Mutations in a nanobody directed at a Lutibacter arsenate reductase family protein

An aspartate at the end of a helix, offering both a carboxylate and a backbone group for hydrogen bonding, marked the site on the target, an arsenate reductase family protein from Lutibacter. All structures and outcomes here were computed, and none was measured in a laboratory.

Target sequence: MKKMYHLKTCDTNRRILKEMDTSGYILQEIKTEPITVIELDELFALTNSYEVLFSRKAKKFKQMDLKNQVLTEKDYRQLILDEYTFLKRPVIINEQEVYVGNTKKRVDINQNIGIKK

Starting nanobody sequence: QVQLVESGGGLVQPGGSLRLSCAASGFSVSVYGMGWFRQDPGKEREFVAALGSIDGSTAYADSVKGRFTISRDNAKNTLYLQMNNPKPEDTAVYYCARYDGSRVSDWEKSVTYWGQGTQVTVSS

Predicted structure:
């Protein structure tokens, strides 16, 4: 399965969508279609960690005072399910490979998923 | 392992005050909705107060509004119930509760974990 979880209003996500060949991908915009339990647990099967999928950049992270808390894997899972801004973006599935988020990981994605010209 | 351990129960005079504590382990109290329930022998557990996590919402049973205050200390991973001006009718075993998520859809029904309870007795 080829799928991308993205946020339409995120500049980084918009740039990646312009640069990447998304033919054959299911695109899911996470504000209008929040990630489901089944979908998140499928990502966990590939990452073996909910924390890897969790965004500390969300406004709710500060608002809920989470910086000073010791969070478990179940805590991260519940937060991502309850609030879409806690999911790192983009999340890209290419068959059995998953690529998450930031500029460093985006460079690895480009090398692994074959950017089309 | 989720654990909820209540303390601070005991005998209190009407018009006095008492603070209940619930020490949580295995999860962060800042992530989940939390609440207090109470139970008389032979009756169903009764909702007392709850605190939502992500939206900061609070809810109180009508019988305790204005007298009881729910709060938490994230640094100590502890939930509190401040009981001001208690009445004999407030005599019960008080239970700490954790809801199923950071948003609480039903204050009375969405509880997934319970503490063992602490007795509060309001004397005459």
């Amino acid at each position: 399965m080829k799928k991308m979880y993205h946020l339409k209003t995120c500049d980084t996500n918009r740039r990646i969508l312009k640069e990447m060949d998304t033919s054959g991908y299911i695109l899911q915009e996470i504000k209008t279609e929040p990630i489901t339990v089944i979908e998140l647990d499928e990502l966990f099967a590939l990452t073996n960690s909910y924390e890897v999928l969790f965004s500390r950049k969300a406004k709710k992270f500060k608002q809920m005072d989470l910086k000073n808390q010791v969070l478990t894997e179940k805590d991260y899972r519940q937060l991502i399910l309850d609030e879409y801004t806690f999911l790192k973006r983009p999340v890209i599935i290419n068959e059995q490979e998953v690529y998450v988020g930031n500029t460093k990981k985006r460079v690895d994605i480009n090398q692994n998923i074959g950017i089309k010209k | 392992q989720v654990q909820l351990v209540e303390s601070g129960g005991g005998l209190v005079q009407p018009g006095g005050s008492l603070r209940l504590s619930c020490a949580a382990s295995g999860f962060s109290v800042s992530v989940y909705g939390m609440g207090w329930f109470r139970q008389d022998p032979g009756k169903e557990r009764e909702f007392v107060a709850a605190l939502g996590s992500i939206d900061g919402s609070t809810a109180y049973a009508d019988s305790v509004k204005g007298r009881f205050t729910i709060s938490r200390d994230n640094a100590k991973n502890t939930l509190y119930l401040q009981m001001n001006n208690p009445k004999p009718e407030d005599t019960a075993v008080y239970y700490c509760a954790r809801y199923d998520g950071s948003r609480v859809s039903d204050w009375e029904k969405s509880v997934t974990y319970w503490g063992q309870g602490t007795q509060v007795t309001v004397s005459s």

Residues were numbered sequentially along each chain, without an antibody scheme. In the starting model, that aspartate, target D82, met S102 and R103 of the binder's third complementarity-determining region (CDR3). Binder I54 in CDR2 rested against target K60, M64 and E83, while CDR1 lay along target Q69, D75, L79 and Q78. Every mutation was in the binder, and each design was compared with the baseline, the best design up to that point.

1. When introduced into the starting binder, Y32A and S102P were predicted to impair binding severely. Y32 in CDR1 had leaned on target Q78, and S102 had hydrogen-bonded to target D82 through both backbone and side chain. The variant could not be placed reliably on the target. Alanine removed a ring, and proline removed a hydroxyl and the backbone NH, so either could have been responsible. Neither was kept.

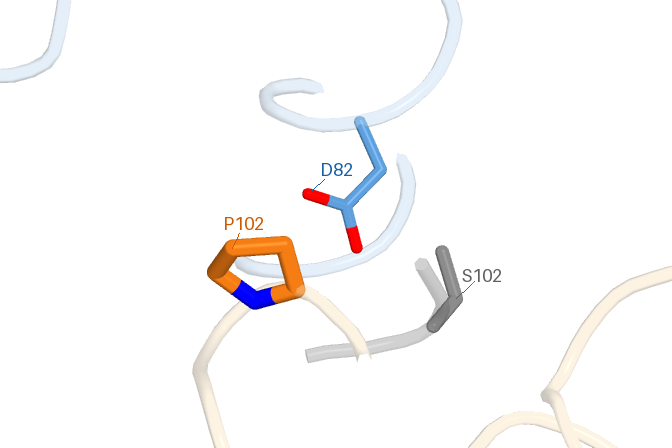
S102P is laid onto the earlier pose beside target D82, with the old side chain gray, the new one orange and the target blue. In every panel, a dashed line is a polar contact in that particular model; the description keeps to bonds found in a majority of the models.

2. S30A, Y32W and I54F were together computed to be favorable for binding. A30 touched target Q69 as the serine had. W32 kept the contact with target Q78, reached K74 and hydrogen-bonded to D75. F54 stayed against target K60 and E83, exchanged M64 for D82 and added a backbone hydrogen bond to K60. Binder V31 also reached target Q78, although S102 lost its backbone bond and packing with D82, and R103 lost a salt bridge to target E83. The larger rings probably covered the long target side chains better, but no single mutation could be credited. This design became the baseline.

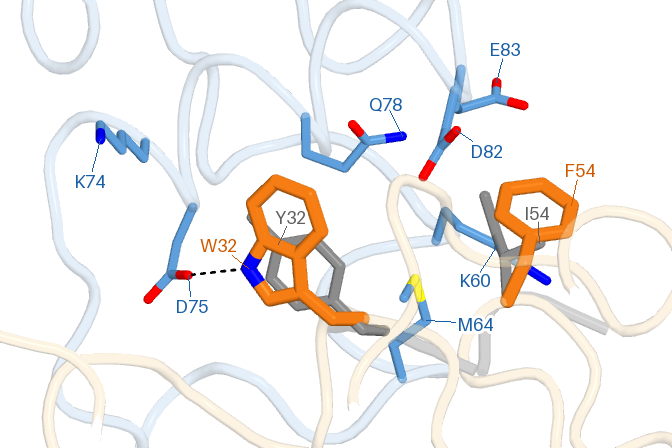
I54F and Y32W are shown with target K60, K74, D75, Q78 and E83.

3. For the binder in complex with the target, G52N with V104I was modelled as an affinity-enhancing change. Neither position 52 in CDR2 nor position 104 in CDR3 held a lasting contact with the target, before or after. Elsewhere, binder S102 regained its backbone hydrogen bond to target D82, and V31 drew away from target Q78. An indirect effect on loop shape was plausible, though the contacts did not establish it. Both mutations were carried into the baseline.

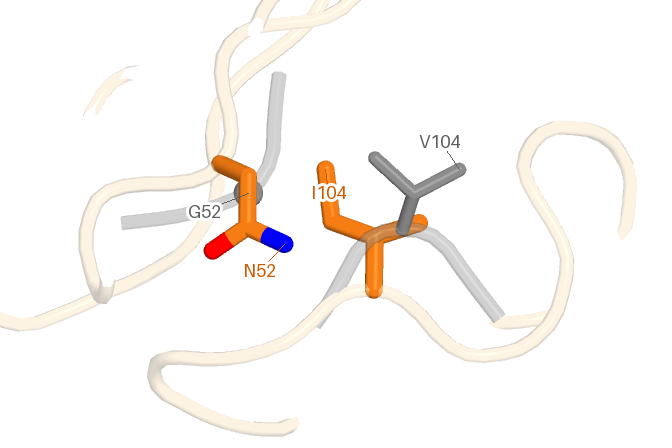
G52N and V104I are shown, with no target residue near enough to draw.

4. Introducing S28L and R103G was predicted to weaken binding greatly. S28 in CDR1 had hydrogen-bonded to target Q69 and made a backbone bond to D75, while R103 had bonded to the backbone of target D82. No dependable pose emerged. Leucine could not replace the serine hydroxyl, and glycine may have loosened CDR3. The baseline was retained.

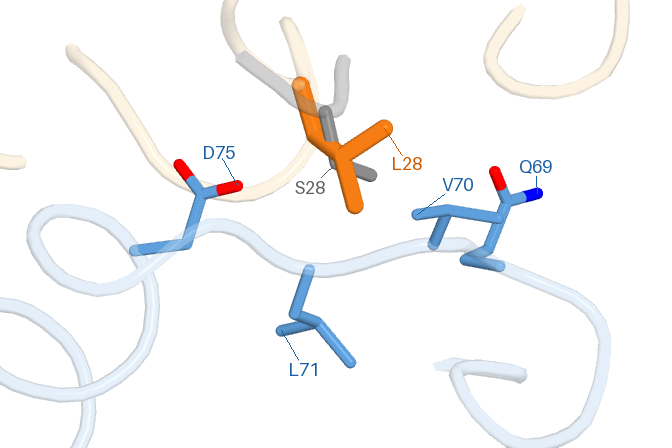
S28L is shown with target Q69, V70, L71 and D75.

5. G101R and S102Y, both in CDR3, were strongly unfavorable for predicted binding. G101 had only grazed target Q78 and D82, whereas R101 formed a salt bridge with D82. Y102 spread over target Q78, L81 and D82, bonding to the backbones of the last two and to the D82 side chain. Binder F54 gained contact with target M64 but lost its backbone bond to K60. The added bulk may have shifted the binder at a cost that the new contacts did not repay. Both mutations were dropped.

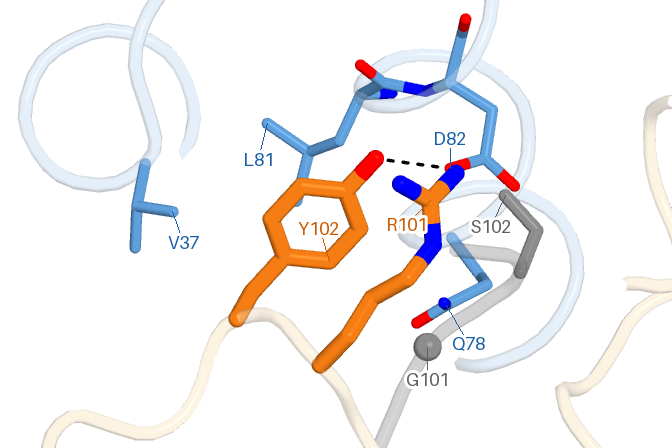
S102Y and G101R are shown near target Q78, L81 and D82, with the old binder laid onto the new pose.

6. The variant carrying V31A, W32F and D100L was modelled as sharply affinity-reducing. V31 had sat against target D75 and L79, W32 had engaged D75 and Q78, and D100 in CDR3 had brushed Q78. The binder now adopted a different pose, in which A31 made a backbone bond to target Q69, F32 lay against Q69, and L100 occupied D75 and L79. Trimming CDR1 while adding a hydrophobic side chain to CDR3 may have encouraged this rearrangement. The baseline stood.

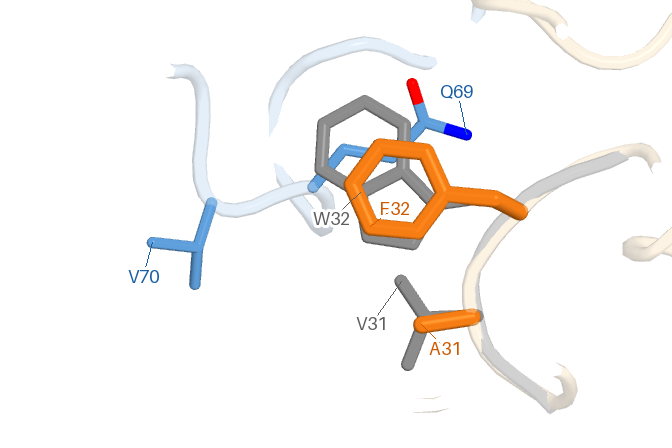
W32F and V31A are shown near target Q69 and V70, with the old binder laid onto the new pose.

7. When placed in the baseline, V31T, F54N and D100G were expected to impair binding heavily. The model found no settled arrangement for the complex. Threonine put a hydroxyl where valine had met target D75 and L79, and asparagine removed the ring that had covered target K60 and E83. Loss of nonpolar surface was a likely cause, although glycine at the peripheral position 100 could also have made CDR3 more flexible. None was retained.

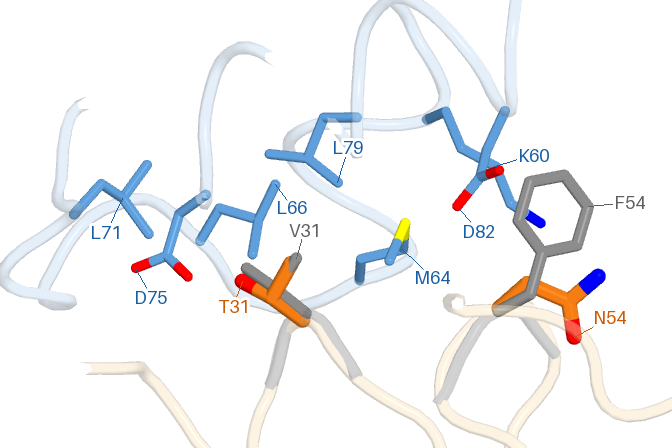
V31T and F54N are laid onto the earlier pose near target K60, M64, D75 and L79.

8. F27L, S28G and R103S were computed to be highly unfavorable for binding. L27, like F27, only skimmed target T72 and D75. G28 kept the backbone bond to D75 but lost the bond to target Q69, and S103 no longer held target D82. Binder S102 also lost its hydrogen bonds to D82. New backbone bonds from binder V29 and A30 to Q69, and contact between W32 and target K74, apparently did not compensate. The design was set aside.

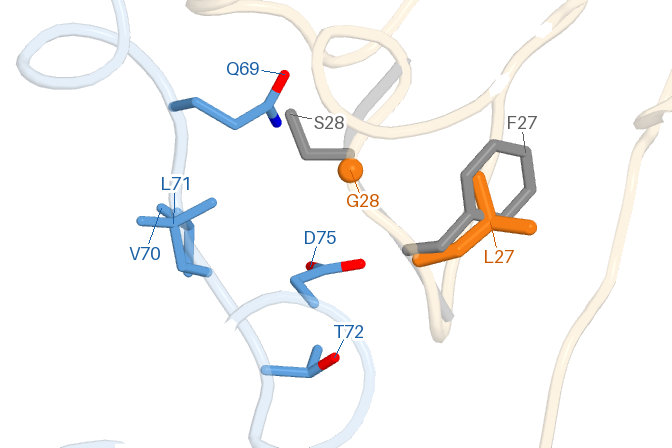
S28G and F27L are shown with target Q69, T72 and D75.

9. In the modelled complex, V31K with F54D was a strongly affinity-reducing change. No trustworthy pose was obtained. Both mutations put charges at nonpolar contact positions, with lysine replacing the valine next to target L79 and aspartate replacing the ring next to target E83. Although target D75 and K60 offered opposite charges nearby, the cost of shedding water and repulsion from E83 may have dominated. The baseline was unchanged.

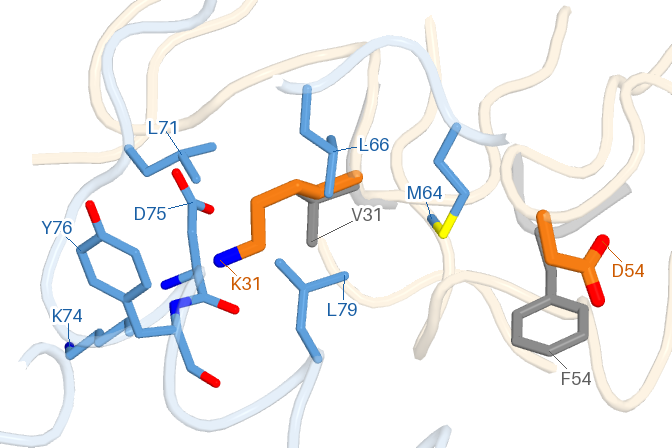
V31K and F54D are laid onto the earlier pose near target M64, D75 and L79.

10. When introduced together, S102T and R103I were predicted to have essentially no effect on binding. T102 preserved the serine's backbone and side-chain hydrogen bonds to target D82 and added packing against M64 and D82. I103 lost the arginine's bond to the D82 backbone and barely reached that residue. This suggested that a small hydroxyl-bearing residue at 102 mattered more than arginine at 103, although a gain and a loss might have cancelled. The pair was not carried forward.

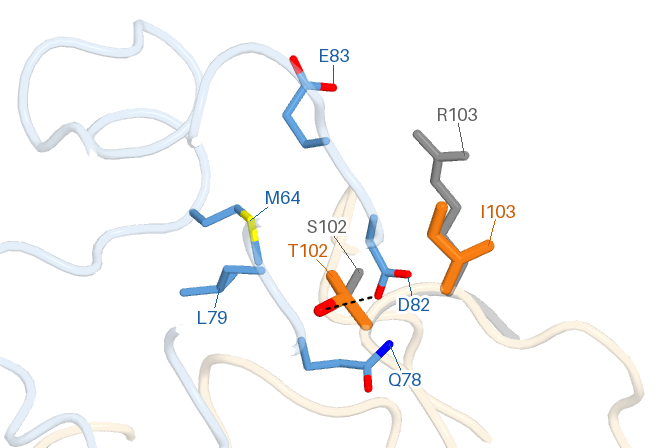
S102T and R103I are shown with target M64, D82 and E83.

11. A30L, W32Y and S53P were markedly unfavorable for computed binding. L30 kept the contact with target Q69 and extended to L66. Y32 remained against target Q78 but lacked the tryptophan's hydrogen bond to D75. P53 in CDR2 had the same faint contact with target M64 as the serine. The smaller ring, crowding by leucine or a proline constraint beside binder F54 could each have contributed. All were discarded.

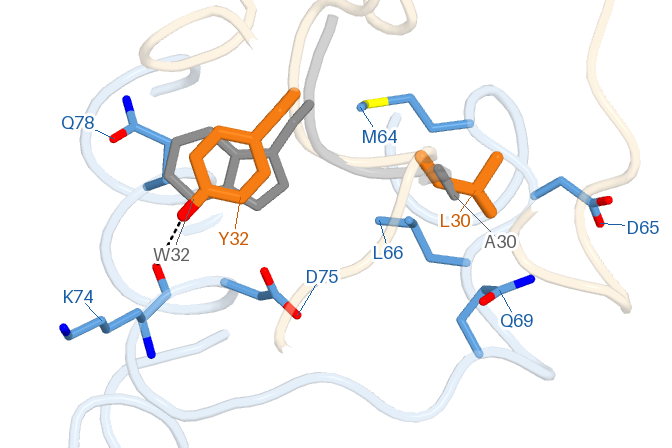
A30L and W32Y are shown with target L66, Q69, D75 and Q78.

12. The W32Y, D100N and G101L variant was predicted to have much lower affinity. Here Y32 did hydrogen-bond to target D75, as well as to the K74 backbone, and lay against D75 and Q78. N100 gained a backbone bond to target Q78, while L101, like the glycine, hardly met Q78 or D82. These contacts did not explain the decline, but they showed that a bond from position 32 to D75 was not sufficient. The baseline was kept.

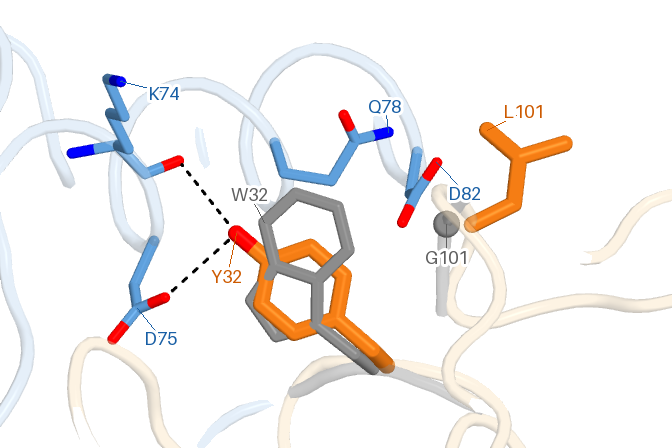
W32Y and G101L are shown with target K74, D75, Q78 and D82.

13. Introduced into CDR1, G26Y, S28F and A30E were expected to impair binding severely. G26 had lain at the edge of target T72, S28 had bonded to Q69 and D75, and A30 had rested on Q69. The variant's position on the target was uncertain. Large side chains probably fitted poorly where small ones had approached the target loop, and phenylalanine lacked the serine hydroxyl. The mutations were not adopted.

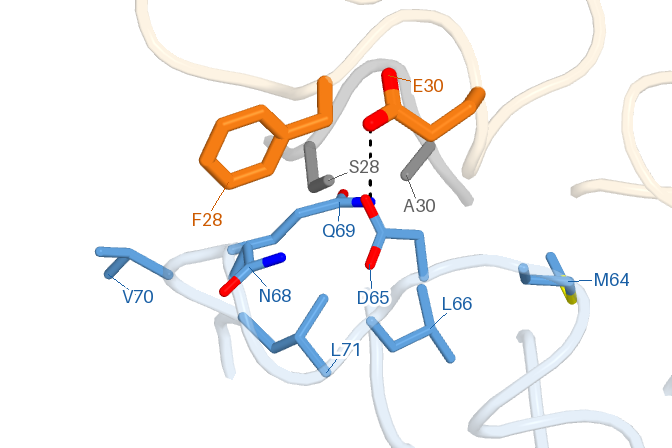
S28F and A30E are shown with target D65, L66, Q69 and L71.

14. F27K and V31N were very unfavorable for modelled binding. F27 had made only marginal contact with target T72 and D75, whereas V31 had pressed against D75 and L79. No reliable complex was produced. Asparagine was probably too polar a neighbor for L79, and losing the phenylalanine may have disturbed the internal packing of CDR1. The baseline remained.

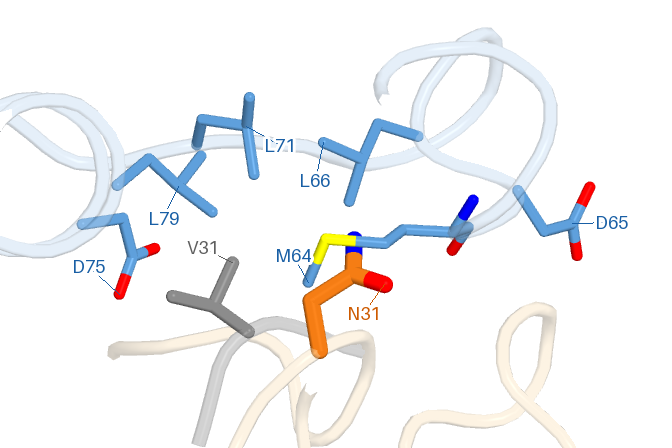
V31N is laid onto the earlier pose near target L66, L71, D75 and L79.

15. For the complex, G26D, S28D and S102D amounted to a large predicted loss of affinity. G26 had been close to target T72, and the serines had hydrogen-bonded to target Q69, D75 and D82. The variant had no well-defined pose. Repulsion was a reasonable inference, since the mutations brought carboxylates toward an already acidic surface. None entered the baseline.

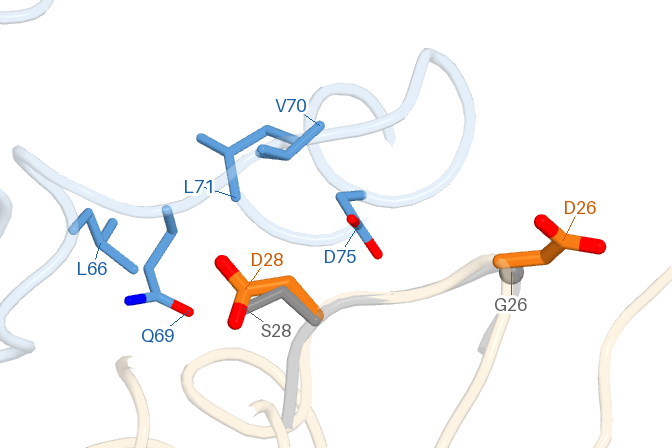
S28D and G26D are laid onto the earlier pose near target Q69, L71 and D75.

16. When introduced into this binder, F54H and S102R were predicted to weaken binding greatly. H54 only grazed target K60 and M64, giving up the phenylalanine's backbone bond to K60 and its packing against K60 and E83. R102 found no stable partner despite having the opposite charge to target D82, and binder R103 also lost its bond to that residue. Binder V31 gained contact with target Q78, but both CDR2 and CDR3 appeared to have loosened. The mutations were rejected.

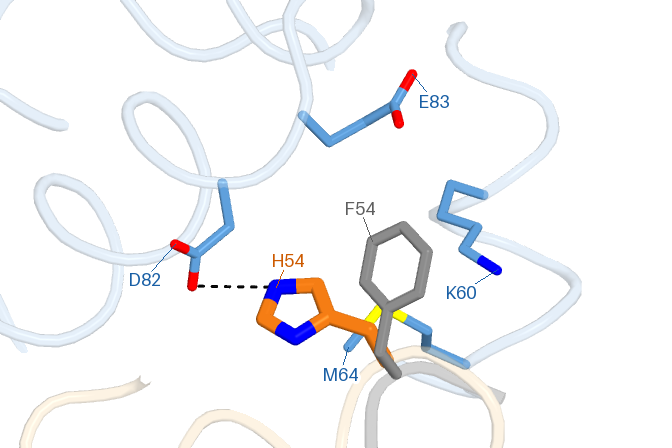
F54H is shown with target K60, M64, D82 and E83.

The best design overall was design 3, which carried S30A, Y32W, G52N, I54F and V104I. It was predicted to bind far better than the starting nanobody, and its interface was modelled with confidence.

Final sequence: QVQLVESGGGLVQPGGSLRLSCAASGFSVAVWGMGWFRQDPGKEREFVAALNSFDGSTAYADSVKGRFTISRDNAKNTLYLQMNNPKPEDTAVYYCARYDGSRISDWEKSVTYWGQGTQVTVSS

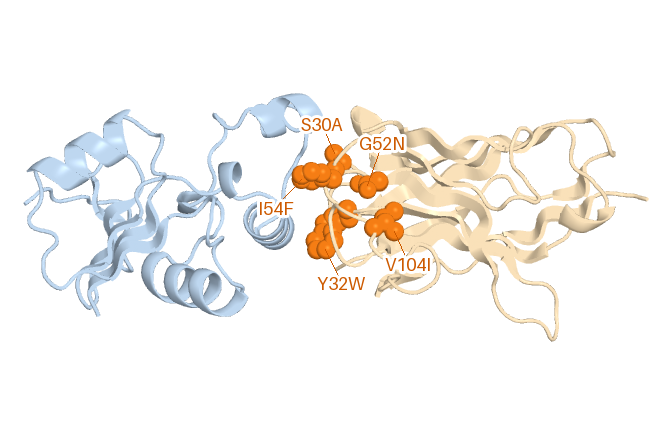
The whole final complex is shown with the target pale blue, the binder pale orange and the side chains that differ from the start as orange spheres.

Against this target, the predictions favored small hydrogen-bonding residues combined with nonpolar and aromatic packing. In CDR1, that meant serine at 28 for target Q69 and D75, a small residue at 30, valine at 31 against D75 and L79, and tryptophan at 32 for D75 and Q78. In CDR2 it meant phenylalanine at 54 over target K60 and E83, and in CDR3, serine or threonine at 102 for target D82. Binder framework residue N74 added hydrogen bonds to target D65 and Q69, and binder N52 and I104 were favored as a pair without steady contact. Binder R103 bonded to the D82 backbone but could give way to isoleucine alongside T102.

Because mutations always came in groups, the individual preferences remained inferences. The predictions disfavored designs that replaced S28, enlarged position 30, shrank the ring at 32, made 31 or 54 polar or charged, or placed proline, a bulky ring or either charge at 102.